# A Helical Response-Regulator Surface: Matching Charge and Grease at One Site

The target is a two-component system response regulator from Streptomyces, or possibly one domain of it. Proteins of this family form the output half of bacterial signalling pairs.

The site poses a mixed chemical problem. Its helices offer a shallow nonpolar strip of valines and alanines with a tryptophan at one end. Beside that strip lies a polar corner with a threonine, asparagines, an arginine and exposed backbone, and glutamates line another edge. A binder has to cover the greasy strip while satisfying the polar groups next to it. The structures and the outcomes described here are all computed predictions, and none has been tested in the laboratory.

Target sequence: MAPIRRSAASRWSRRESSTRPEPDAACPLTERELDVARLVAVGRTNQEICDRLVVSLSTVKTHLAKIQQKIDARNRVEIAAWAWERGMVRER

Starting binder, 90 residues: QDFEKELEEYVKKILPEYDEDEIKDIVEALMSLGKDEETRKLIIEYIEAALKGDPSADELYKKLAKKLSKTEEFMLIFFFNLFEDFRKKQ

Folding the sequences together gives this model.
């Protein structure tokens, strides 16, 4: 079985559909939580995340707490490590 | 131990844009990697070399990676990128 690939990667655009039976367990985070996790993984501060996503600091902290609960991360560095491990970090 | 305080002082100096909660997370994660005295020394040597742009940082990174689990190694990737970004802004 081929692994599931995200369609954002253009090099496999013609095929894709990957409807593997597996599912939702592949990523427990919502899209907004993923946005936060990716910014954390590239070293952005909470304030930079606020500025980039146009949300309040309390909203960023709430997202971080939910991410931590969902992936069992104890701090922001473990969130970053999780994102790197799953190949979700594209910059640098 | 003094390791935690040494890390905190170092991290506060090099990441002044991070708030107290963010600094606490960075220090906590570095502490979790420093399970014994040899690893703690390697962490400090690595941070110092990385911030100076010293080529020895690559070898120190490799030594650290050998002592770490795979999950911990992804934390080290995060730190490498974080410290390199700081150095390039100097």
């Amino acid at each position: 079985m081929a692994p599931i690939r995200r369609s954002a990667a253009s090099r496999w655009s013609r095929r894709e559909s990957s409807t593997r039976p597996e599912p939702d367990a592949a990523c427990p985070l919502t899209e907004r939580e993923l946005d936060v996790a990716r910014l954390v993984a590239v070293g952005r501060t909470n304030q930079e995340i606020c500025d980039r996503l146009v949300v309040s600091l309390s909203t960023v902290k709430t997202h971080l707490a939910k991410i931590q609960q969902k992936i069992d991360a104890r701090n922001r560095v473990e969130i970053a490590a999780w994102a790197w491990e799953r190949g979700m970090v594209r910059e640098r | 131990q003094d390791f935690e305080k040494e890390l905190e002082e170092y991290v506060k100096k090099i990441l002044p844009e991070y708030d107290e909660d963010e600094i606490k997370d960075i220090v906590e994660a570095l502490m979790s990697l420093g399970k014994d005295e040899e690893t703690r020394k390697l962490i400090i040597e690595y941070i110092e070399a990385a911030l100076k742009g010293d080529p020895s940082a690559d070898e120190l990174y490799k030594k650290l990676a050998k002592k770490l689990s795979k999950t911990e190694e992804f934390m080290l990737i995060f730190f490498f990128n974080l410290f390199e970004d700081f150095r390039k802004k100097q």

In the starting model, binder Glu22 and Asp25, both on helix 2, faced the polar corner. Glu22 formed a salt bridge with target Arg76 and hydrogen bonds to the side chain and backbone of target Asn46. Asp25 hydrogen-bonded to the backbone of Arg76. Binder helix 5 supplied Phe74, Met75, Ile77, Phe78 and Phe79 to the nonpolar strip, and Tyr18, in a loop, reached the backbone of target Gly43.

## Glu22→Ile + Asp25→Ser + Asp85→Ser

Binding of this binder to the target, given Glu22→Ile + Asp25→Ser + Asp85→Ser, was predicted to drop sharply, so the starting design remained the best design so far. Ile22 still touched target Thr45 and Arg76 but lost the salt bridge and every contact with Asn46. Ser25 only grazed Asn75 and Val77, and Ser85 gave up a salt bridge with target Arg92. The pose also shifted. A likely reason is the removal of three negative charges from the binder, though the step cannot say which mattered most.

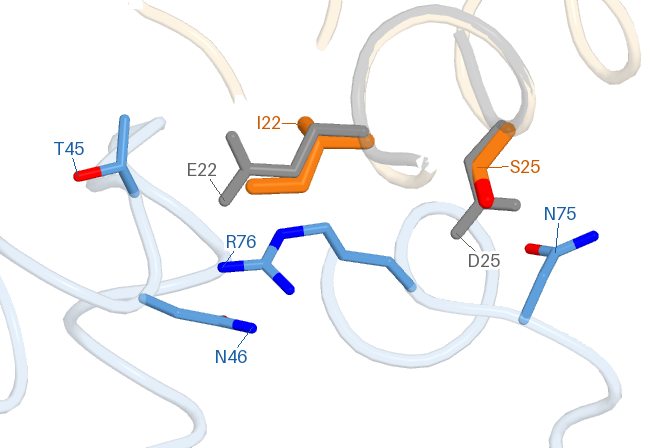
Binder edits Glu22→Ile and Asp25→Ser near target Thr45, Asn46, Asn75 and Arg76, with the old side chains in gray, the new ones in orange and the target's residues in blue. Only one of the repeated predictions is pictured each time, with dashes for its possible hydrogen bonds; only those that persist from model to model count as bonds in the text.

## Asp21→Trp + Ala29→Thr + Phe74→Leu

Asp21→Trp + Ala29→Thr + Phe74→Leu made the binder bind the target much worse, according to the prediction, and the edits were dropped. Trp21 brushed target Lys61 just as lightly as Asp21 had. Thr29 kept its contact with target Val77 and added a hydrogen bond to Asn75. Leu74 held on to target Ala81 and Glu85 but lost Trp84. Elsewhere, binder Lys89 gained a salt bridge with target Glu48. The lost contact with Trp84 may have contributed, but three edits arrived together and none can be singled out.

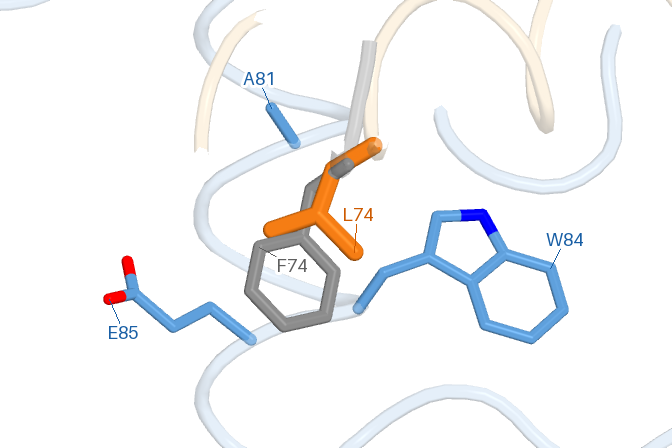
Binder edit Phe74→Leu beside target Ala81, Trp84 and Glu85.

## Glu22→Asn + Asp25→Glu + Phe79→Tyr

Predicted affinity for the Glu22→Asn + Asp25→Glu + Phe79→Tyr variant went down by a wide margin, and the best design so far was kept. Asn22 is neutral where glutamate was charged, Glu25 keeps its charge on a longer chain, and Tyr79 adds a hydroxyl to a ring that had rested against target Val77. The model gave no trustworthy placement for this variant, so its new contacts cannot be read, and they cannot explain the result.

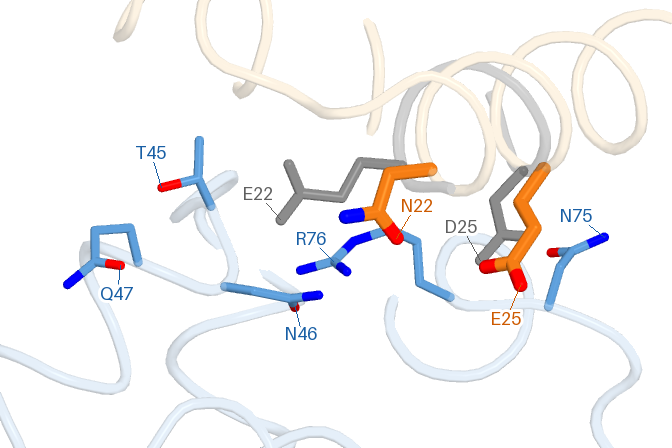
Binder edits Glu22→Asn and Asp25→Glu, with the variant laid onto the earlier design's pose, near target Thr45, Asn46, Gln47, Asn75 and Arg76.

## Ser32→Pro

Against the target, Ser32→Pro made for a much worse binder in the model, and serine was retained. Position 32 lies on helix 2 and touched nothing on the target before or after the edit. Even so, the pose shifted. Binder Ile77 lost target Trp84, Phe79 lost Val77, and Phe74 exchanged Glu85 for Ala80, while Lys89 gained a salt bridge with Glu48. The probable cause is internal: proline fits poorly within a helix, and this helix carries Glu22 and Asp25.

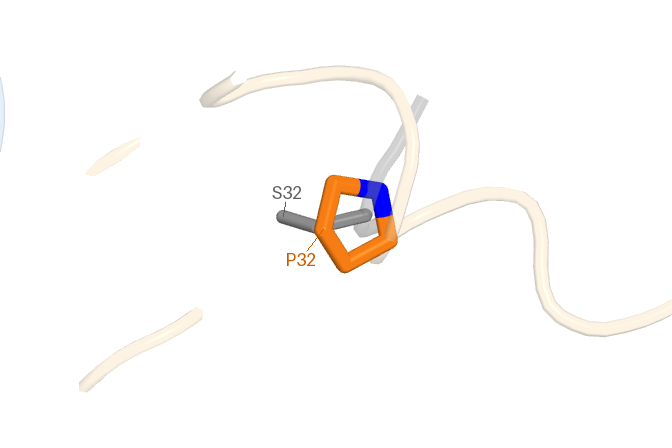
Binder edit Ser32→Pro on helix 2, with no target residue close enough to be drawn.

## Glu22→Phe + Ala29→Gly + Phe74→Trp

Glu22→Phe + Ala29→Gly + Phe74→Trp was evaluated for its effect on binding to the target, and the predicted call was unfavorable, so the set was not carried forward. Phe22 lay against target Gly43, Thr45 and Arg76 but lost Asn46 and the salt bridge. Gly29 only skimmed Val77, whereas Trp74 kept all three of the old contacts, with Ala81, Trp84 and Glu85. In a shifted pose, binder Asp25 gained a salt bridge with Arg76, and Ile77 met target Trp12. An uncharged ring at position 22 could not replace the lost salt bridge, which may be part of the reason.

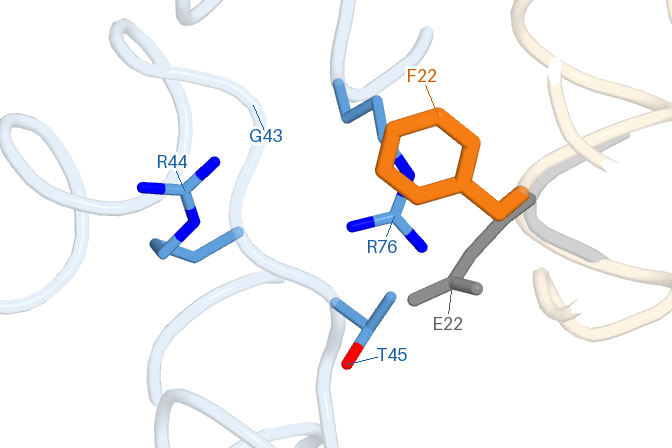
Binder edit Glu22→Phe near target Gly43, Arg44, Thr45 and Arg76.

## Leu15→Val + Lys70→Arg + Thr71→Lys

Binding of this binder to the target, given Leu15→Val + Lys70→Arg + Thr71→Lys, was predicted to rise, and all three edits were carried forward in the new best design so far. The contacts account for little of this. Positions 15, in a loop, and 70, on helix 5, had no lasting contact with the target before or after. Lys71 lightly touched target Ala81, as Thr71 had, and now also Glu85. The added positive charge near an acidic residue may have helped, but the gain belongs to the set.

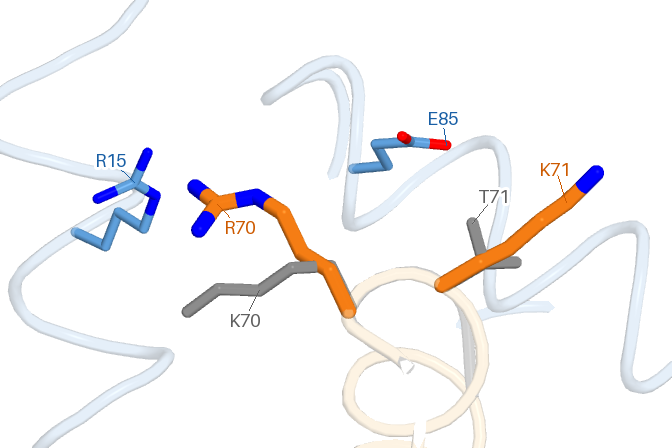
Binder edits Thr71→Lys and Lys70→Arg near target Arg15 and Glu85.

## Glu22→Asp + Phe74→Pro + Asn81→Met

Glu22→Asp + Phe74→Pro + Asn81→Met made the binder bind the target much worse, by prediction, and the best design so far stood. Asp22 preserved the salt bridge with target Arg76 but no longer reached Thr45 or Asn46. Pro74 lost Trp84 and met Trp12 instead. Met81 found new contacts with target Ala8, Ala41 and Val42, and binder Tyr61 met target Arg11. The pose moved, and binder Asp25 lost its hold on Arg76. Aspartate's shorter side chain plausibly explains the lost reach at position 22, but not necessarily the whole drop.

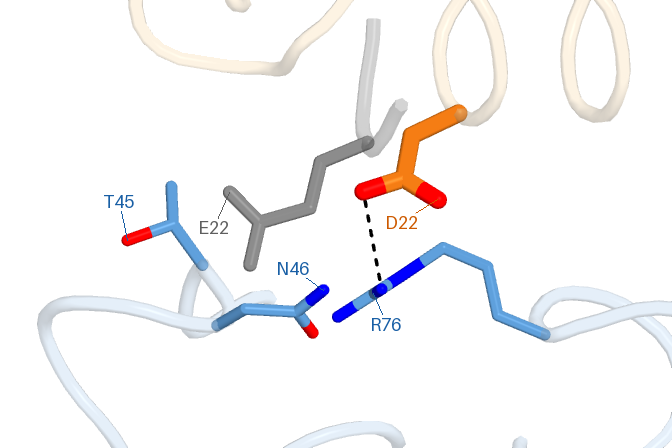
Binder edit Glu22→Asp near target Thr45, Asn46 and Arg76.

## Phe74→Leu

Predicted affinity for the Phe74→Leu variant went down, plainly though not drastically, and phenylalanine stayed. This step isolated an edit seen earlier only in company. Phe74 on helix 5 had lain against target Ala81, Trp84 and Glu85, and Leu74 kept the first and last of these but lost Trp84. The likely reason is that leucine is smaller and has no aromatic ring to set against the tryptophan.

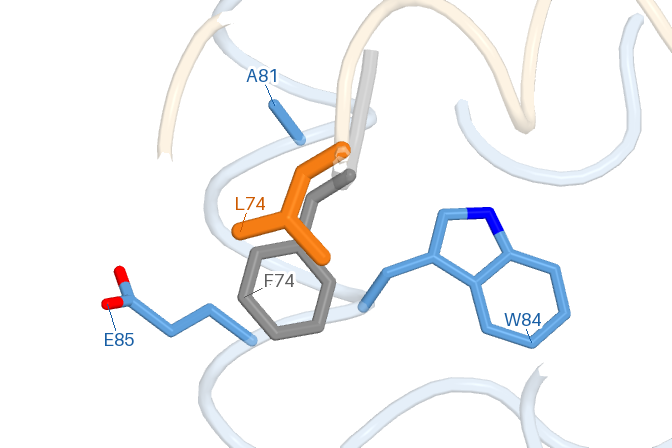
Binder edit Phe74→Leu, made alone, beside target Ala81, Trp84 and Glu85.

## Phe78→Val

Against the target, Phe78→Val was predicted to make for a much worse binder, and it was set aside. Phe78, on helix 5, had rested on target Val77 and Ala80. Val78 kept Ala80 and touched Ala81 and Trp84, but lost Val77. The pose shifted, costing binder Ile77 its contact with Trp84 and Phe79 its contact with Val77. New contacts appeared, including a salt bridge between binder Asp21 and target Lys61, without rescuing the prediction. Valine is much smaller than phenylalanine and probably filled the nonpolar strip less well.

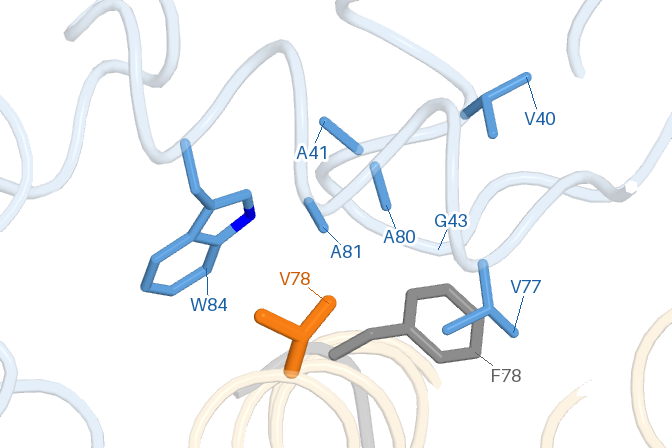
Binder edit Phe78→Val near target Val40, Ala41, Gly43, Val77, Ala80, Ala81 and Trp84.

## Lys63→Glu

Lys63→Glu was evaluated for its effect on binding to the target, and the predicted call was neutral. With nothing gained, the best design so far kept its lysine. Position 63, on helix 4, had no lasting contact with the target with either side chain. The edit reversed a charge, but the position apparently sits too far from the site for that to matter.

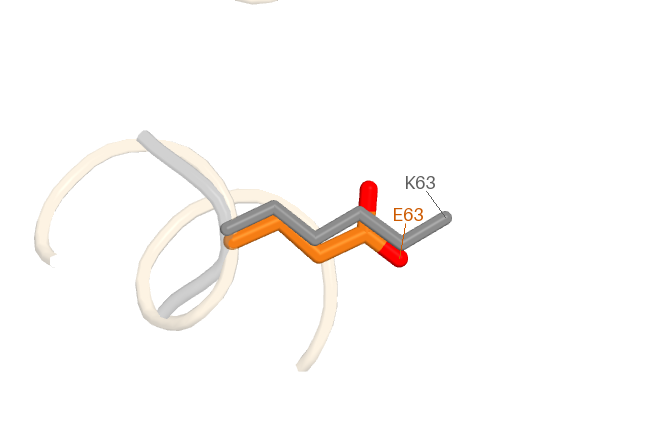
Binder edit Lys63→Glu on helix 4, with no target residue close enough to be drawn.

## Lys67→Met + Glu73→Arg + Phe74→Leu

Binding of this binder to the target, given Lys67→Met + Glu73→Arg + Phe74→Leu, was predicted to drop, and the edits were discarded. Neither Met67 nor Arg73 made lasting contact with the target, and neither had the residue it replaced. Leu74 this time kept all of Ala81, Trp84 and Glu85. Binder Lys88 came near target Arg92, which has the same charge. The result agrees with the earlier loss from Phe74→Leu alone, and suggests that touching Trp84 does not fully make up for the missing ring.

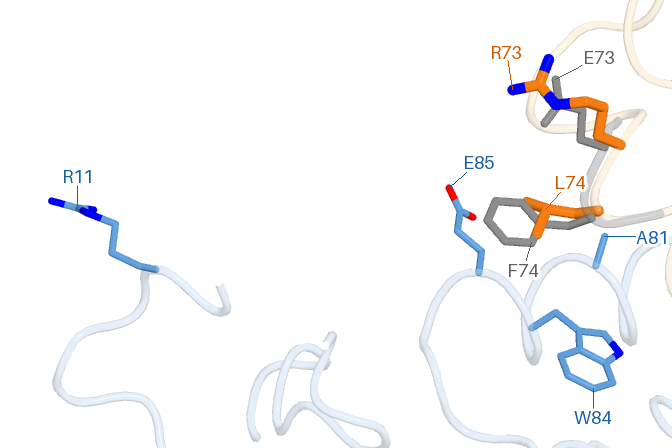
Binder edits Phe74→Leu and Glu73→Arg near target Arg11, Ala81, Trp84 and Glu85.

## Glu22→Gly + Phe78→Leu + Phe79→Glu

Glu22→Gly + Phe78→Leu + Phe79→Glu made the binder bind the target much worse in the prediction, and none of the three was kept. Glycine removed the whole side chain that had engaged target Asn46 and Arg76, leucine shrank the group facing Val77 and Ala80, and glutamate put a charge where a ring had met Val77. The model could not place this variant reliably, so no contacts can be compared and the blame cannot be divided.

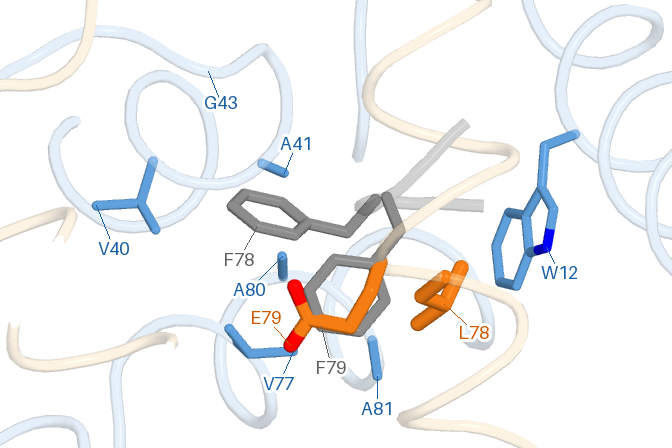
Binder edits Phe78→Leu and Phe79→Glu near target Trp12, Val40, Ala41, Gly43, Val77, Ala80 and Ala81.

## Glu22→Asp + Asp58→Gln + Phe79→Leu

Predicted affinity for the Glu22→Asp + Asp58→Gln + Phe79→Leu variant went down heavily, leaving the best design so far in place. Asp22 again held the salt bridge with target Arg76 while losing Thr45 and Asn46. Gln58, on helix 4, gave up light contact with target Arg6 and Ala8, whereas Leu79 still rested on Val77. The pose shifted, and binder Ile77 lost Trp84, although Lys71 and Met75 both gained contact with target Glu78. The shorter reach of Asp22 is a reasonable suspect, but it was not tested alone.

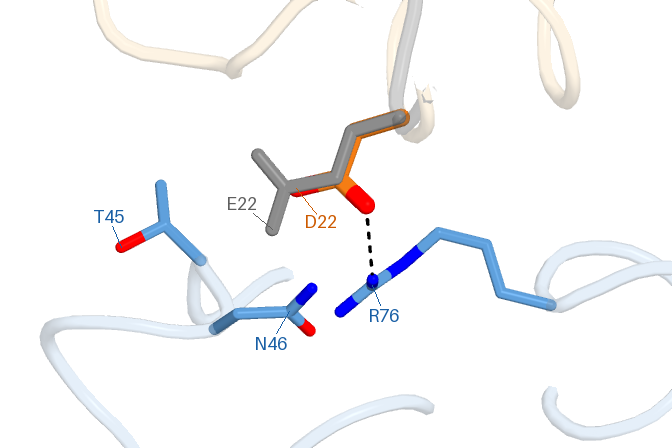
Binder edit Glu22→Asp, made alongside Asp58→Gln and Phe79→Leu, near target Thr45, Asn46 and Arg76.

## Phe78→Tyr

Against the target, Phe78→Tyr made for a much worse binder, as modelled, and phenylalanine was retained. On paper the contacts grew: Tyr78 kept target Val77 and Ala80, added Val40 and Arg76, and formed a hydrogen bond to Arg76. Yet the pose shifted. Tyrosine's extra hydroxyl is polar and takes up room, which probably suits this largely nonpolar strip poorly.

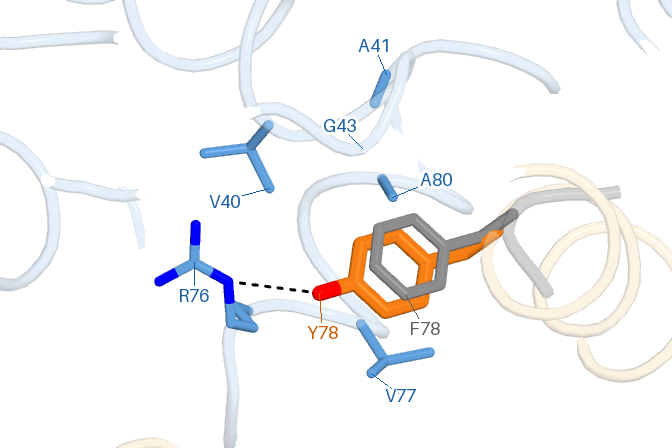
Binder edit Phe78→Tyr near target Val40, Ala41, Gly43, Arg76, Val77 and Ala80.

## Asp25→His

Asp25→His was evaluated for its effect on binding to the target, and the predicted call was unfavorable, so aspartate stayed. His25 still lay against target Asn75 and Arg76, but the hydrogen bond to the backbone of Arg76 was gone. The pose shifted, and binder Lys71 gained contact with target Glu78. The likeliest reason is the loss of aspartate's negative charge beside a positively charged arginine.

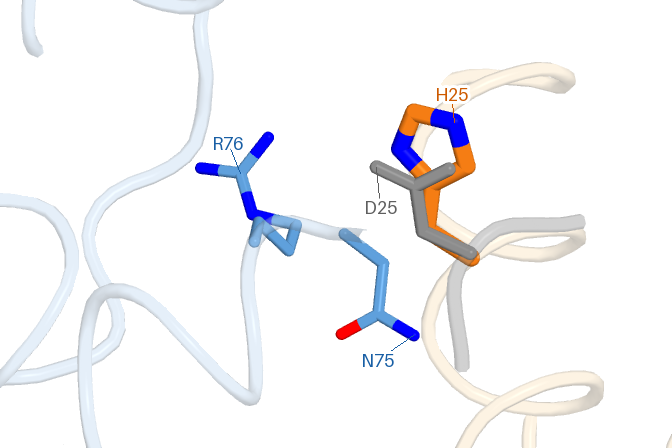
Binder edit Asp25→His near target Asn75 and Arg76.

## Glu22→Leu

Binding of this binder to the target, given Glu22→Leu, was predicted to drop sharply, and the edit was rejected. Here position 22 was tested alone. Leu22 kept contact with target Thr45 and Arg76 but lost the salt bridge and everything at Asn46. In the shifted pose, binder Asp25 formed a salt bridge with Arg76, Asp21 formed one with Lys61, and Asp19 touched Asn46. These did not compensate. Leucine is similar in size to glutamate but has no charge or polar group, which probably explains the loss.

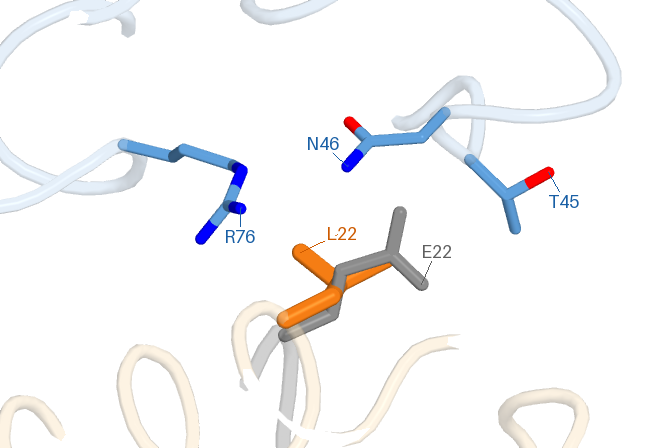
Binder edit Glu22→Leu near target Thr45, Asn46 and Arg76.

## Asp25→Asn

Asp25→Asn made the binder bind the target much worse, by prediction, and aspartate was kept once more. Asn25 matches aspartate closely in size and still lay against target Asn75 and Arg76. What disappeared was the hydrogen bond to the Arg76 backbone, and the pose shifted. With shape nearly constant, the missing negative charge is the natural suspect.

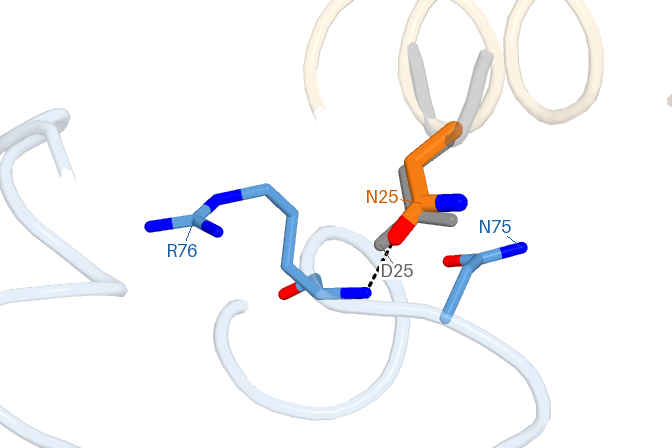
Binder edit Asp25→Asn near target Asn75 and Arg76.

## Ile26→Leu

Predicted affinity for the Ile26→Leu variant went up, and the edit was carried forward. Ile26, on helix 2, had only grazed target Val77, while Leu26 settled against both Val77 and Arg76. Binder Lys71 also gained contact with target Glu78. Glu22 lost its hydrogen bond to the side chain of Asn46 but kept the one to its backbone. Leucine has the same size and polarity as isoleucine but branches differently, which may have let it reach the target better.

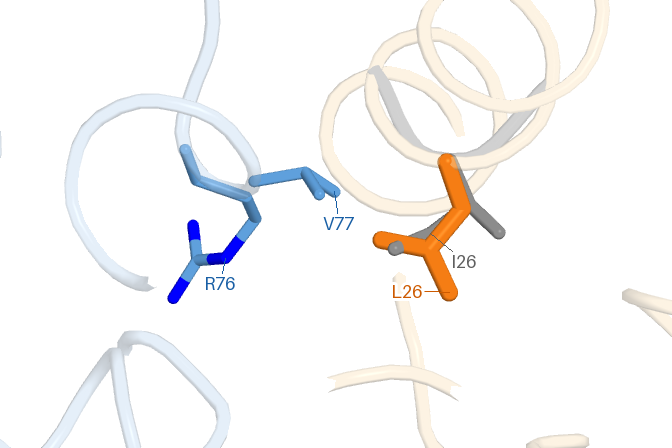
Binder edit Ile26→Leu near target Arg76 and Val77.

## The Final Design

This last variant was the overall best, predicted to bind better than the starting design. It carries Leu15→Val, Ile26→Leu, Lys70→Arg and Thr71→Lys. In its model, binder Arg70 forms a salt bridge with target Glu85, and Lys71 forms one with Glu78.

Final binder: QDFEKELEEYVKKIVPEYDEDEIKDLVEALMSLGKDEETRKLIIEYIEAALKGDPSADELYKKLAKKLSRKEEFMLIFFFNLFEDFRKKQ

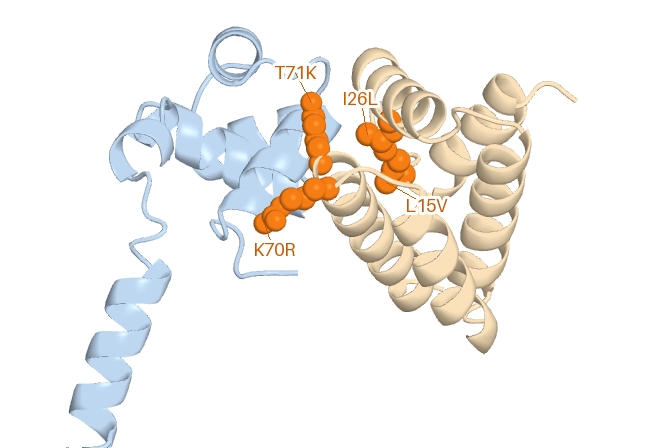
The whole final complex, with the target in pale blue, the binder in pale orange and the side chains that differ from the start as orange spheres.

## What This Target Wants from a Binder

The predictions favor a binder with two different faces. Toward target Asn46 and Arg76, helix 2 should present acids: glutamate at 22 and aspartate at 25. Leucine at 22, and asparagine or histidine at 25, each lowered the prediction when tried alone. Aspartate at 22 kept the salt bridge but lost reach, and it was tried only in company. Leucine is favored at 26, against Val77 and Arg76.

Toward the nonpolar strip, helix 5 should present phenylalanine at 78, where both a smaller valine and a more polar tyrosine fared much worse alone. Phenylalanine is also favored over leucine at 74, near Trp84. Keeping phenylalanine at 79 and alanine at 29 is prudent, but their replacements were never tested alone. Basic residues at 70 and 71 suit the target's Glu85 and Glu78, though their benefit was not separated from that of Leu15→Val.

Proline at 32 is best avoided, since position 32 affects the pose without touching the target. Position 63 seems tolerant. New contacts are also a poor guide by themselves: several variants gained salt bridges or hydrogen bonds and were still predicted to bind worse, often after the pose had shifted.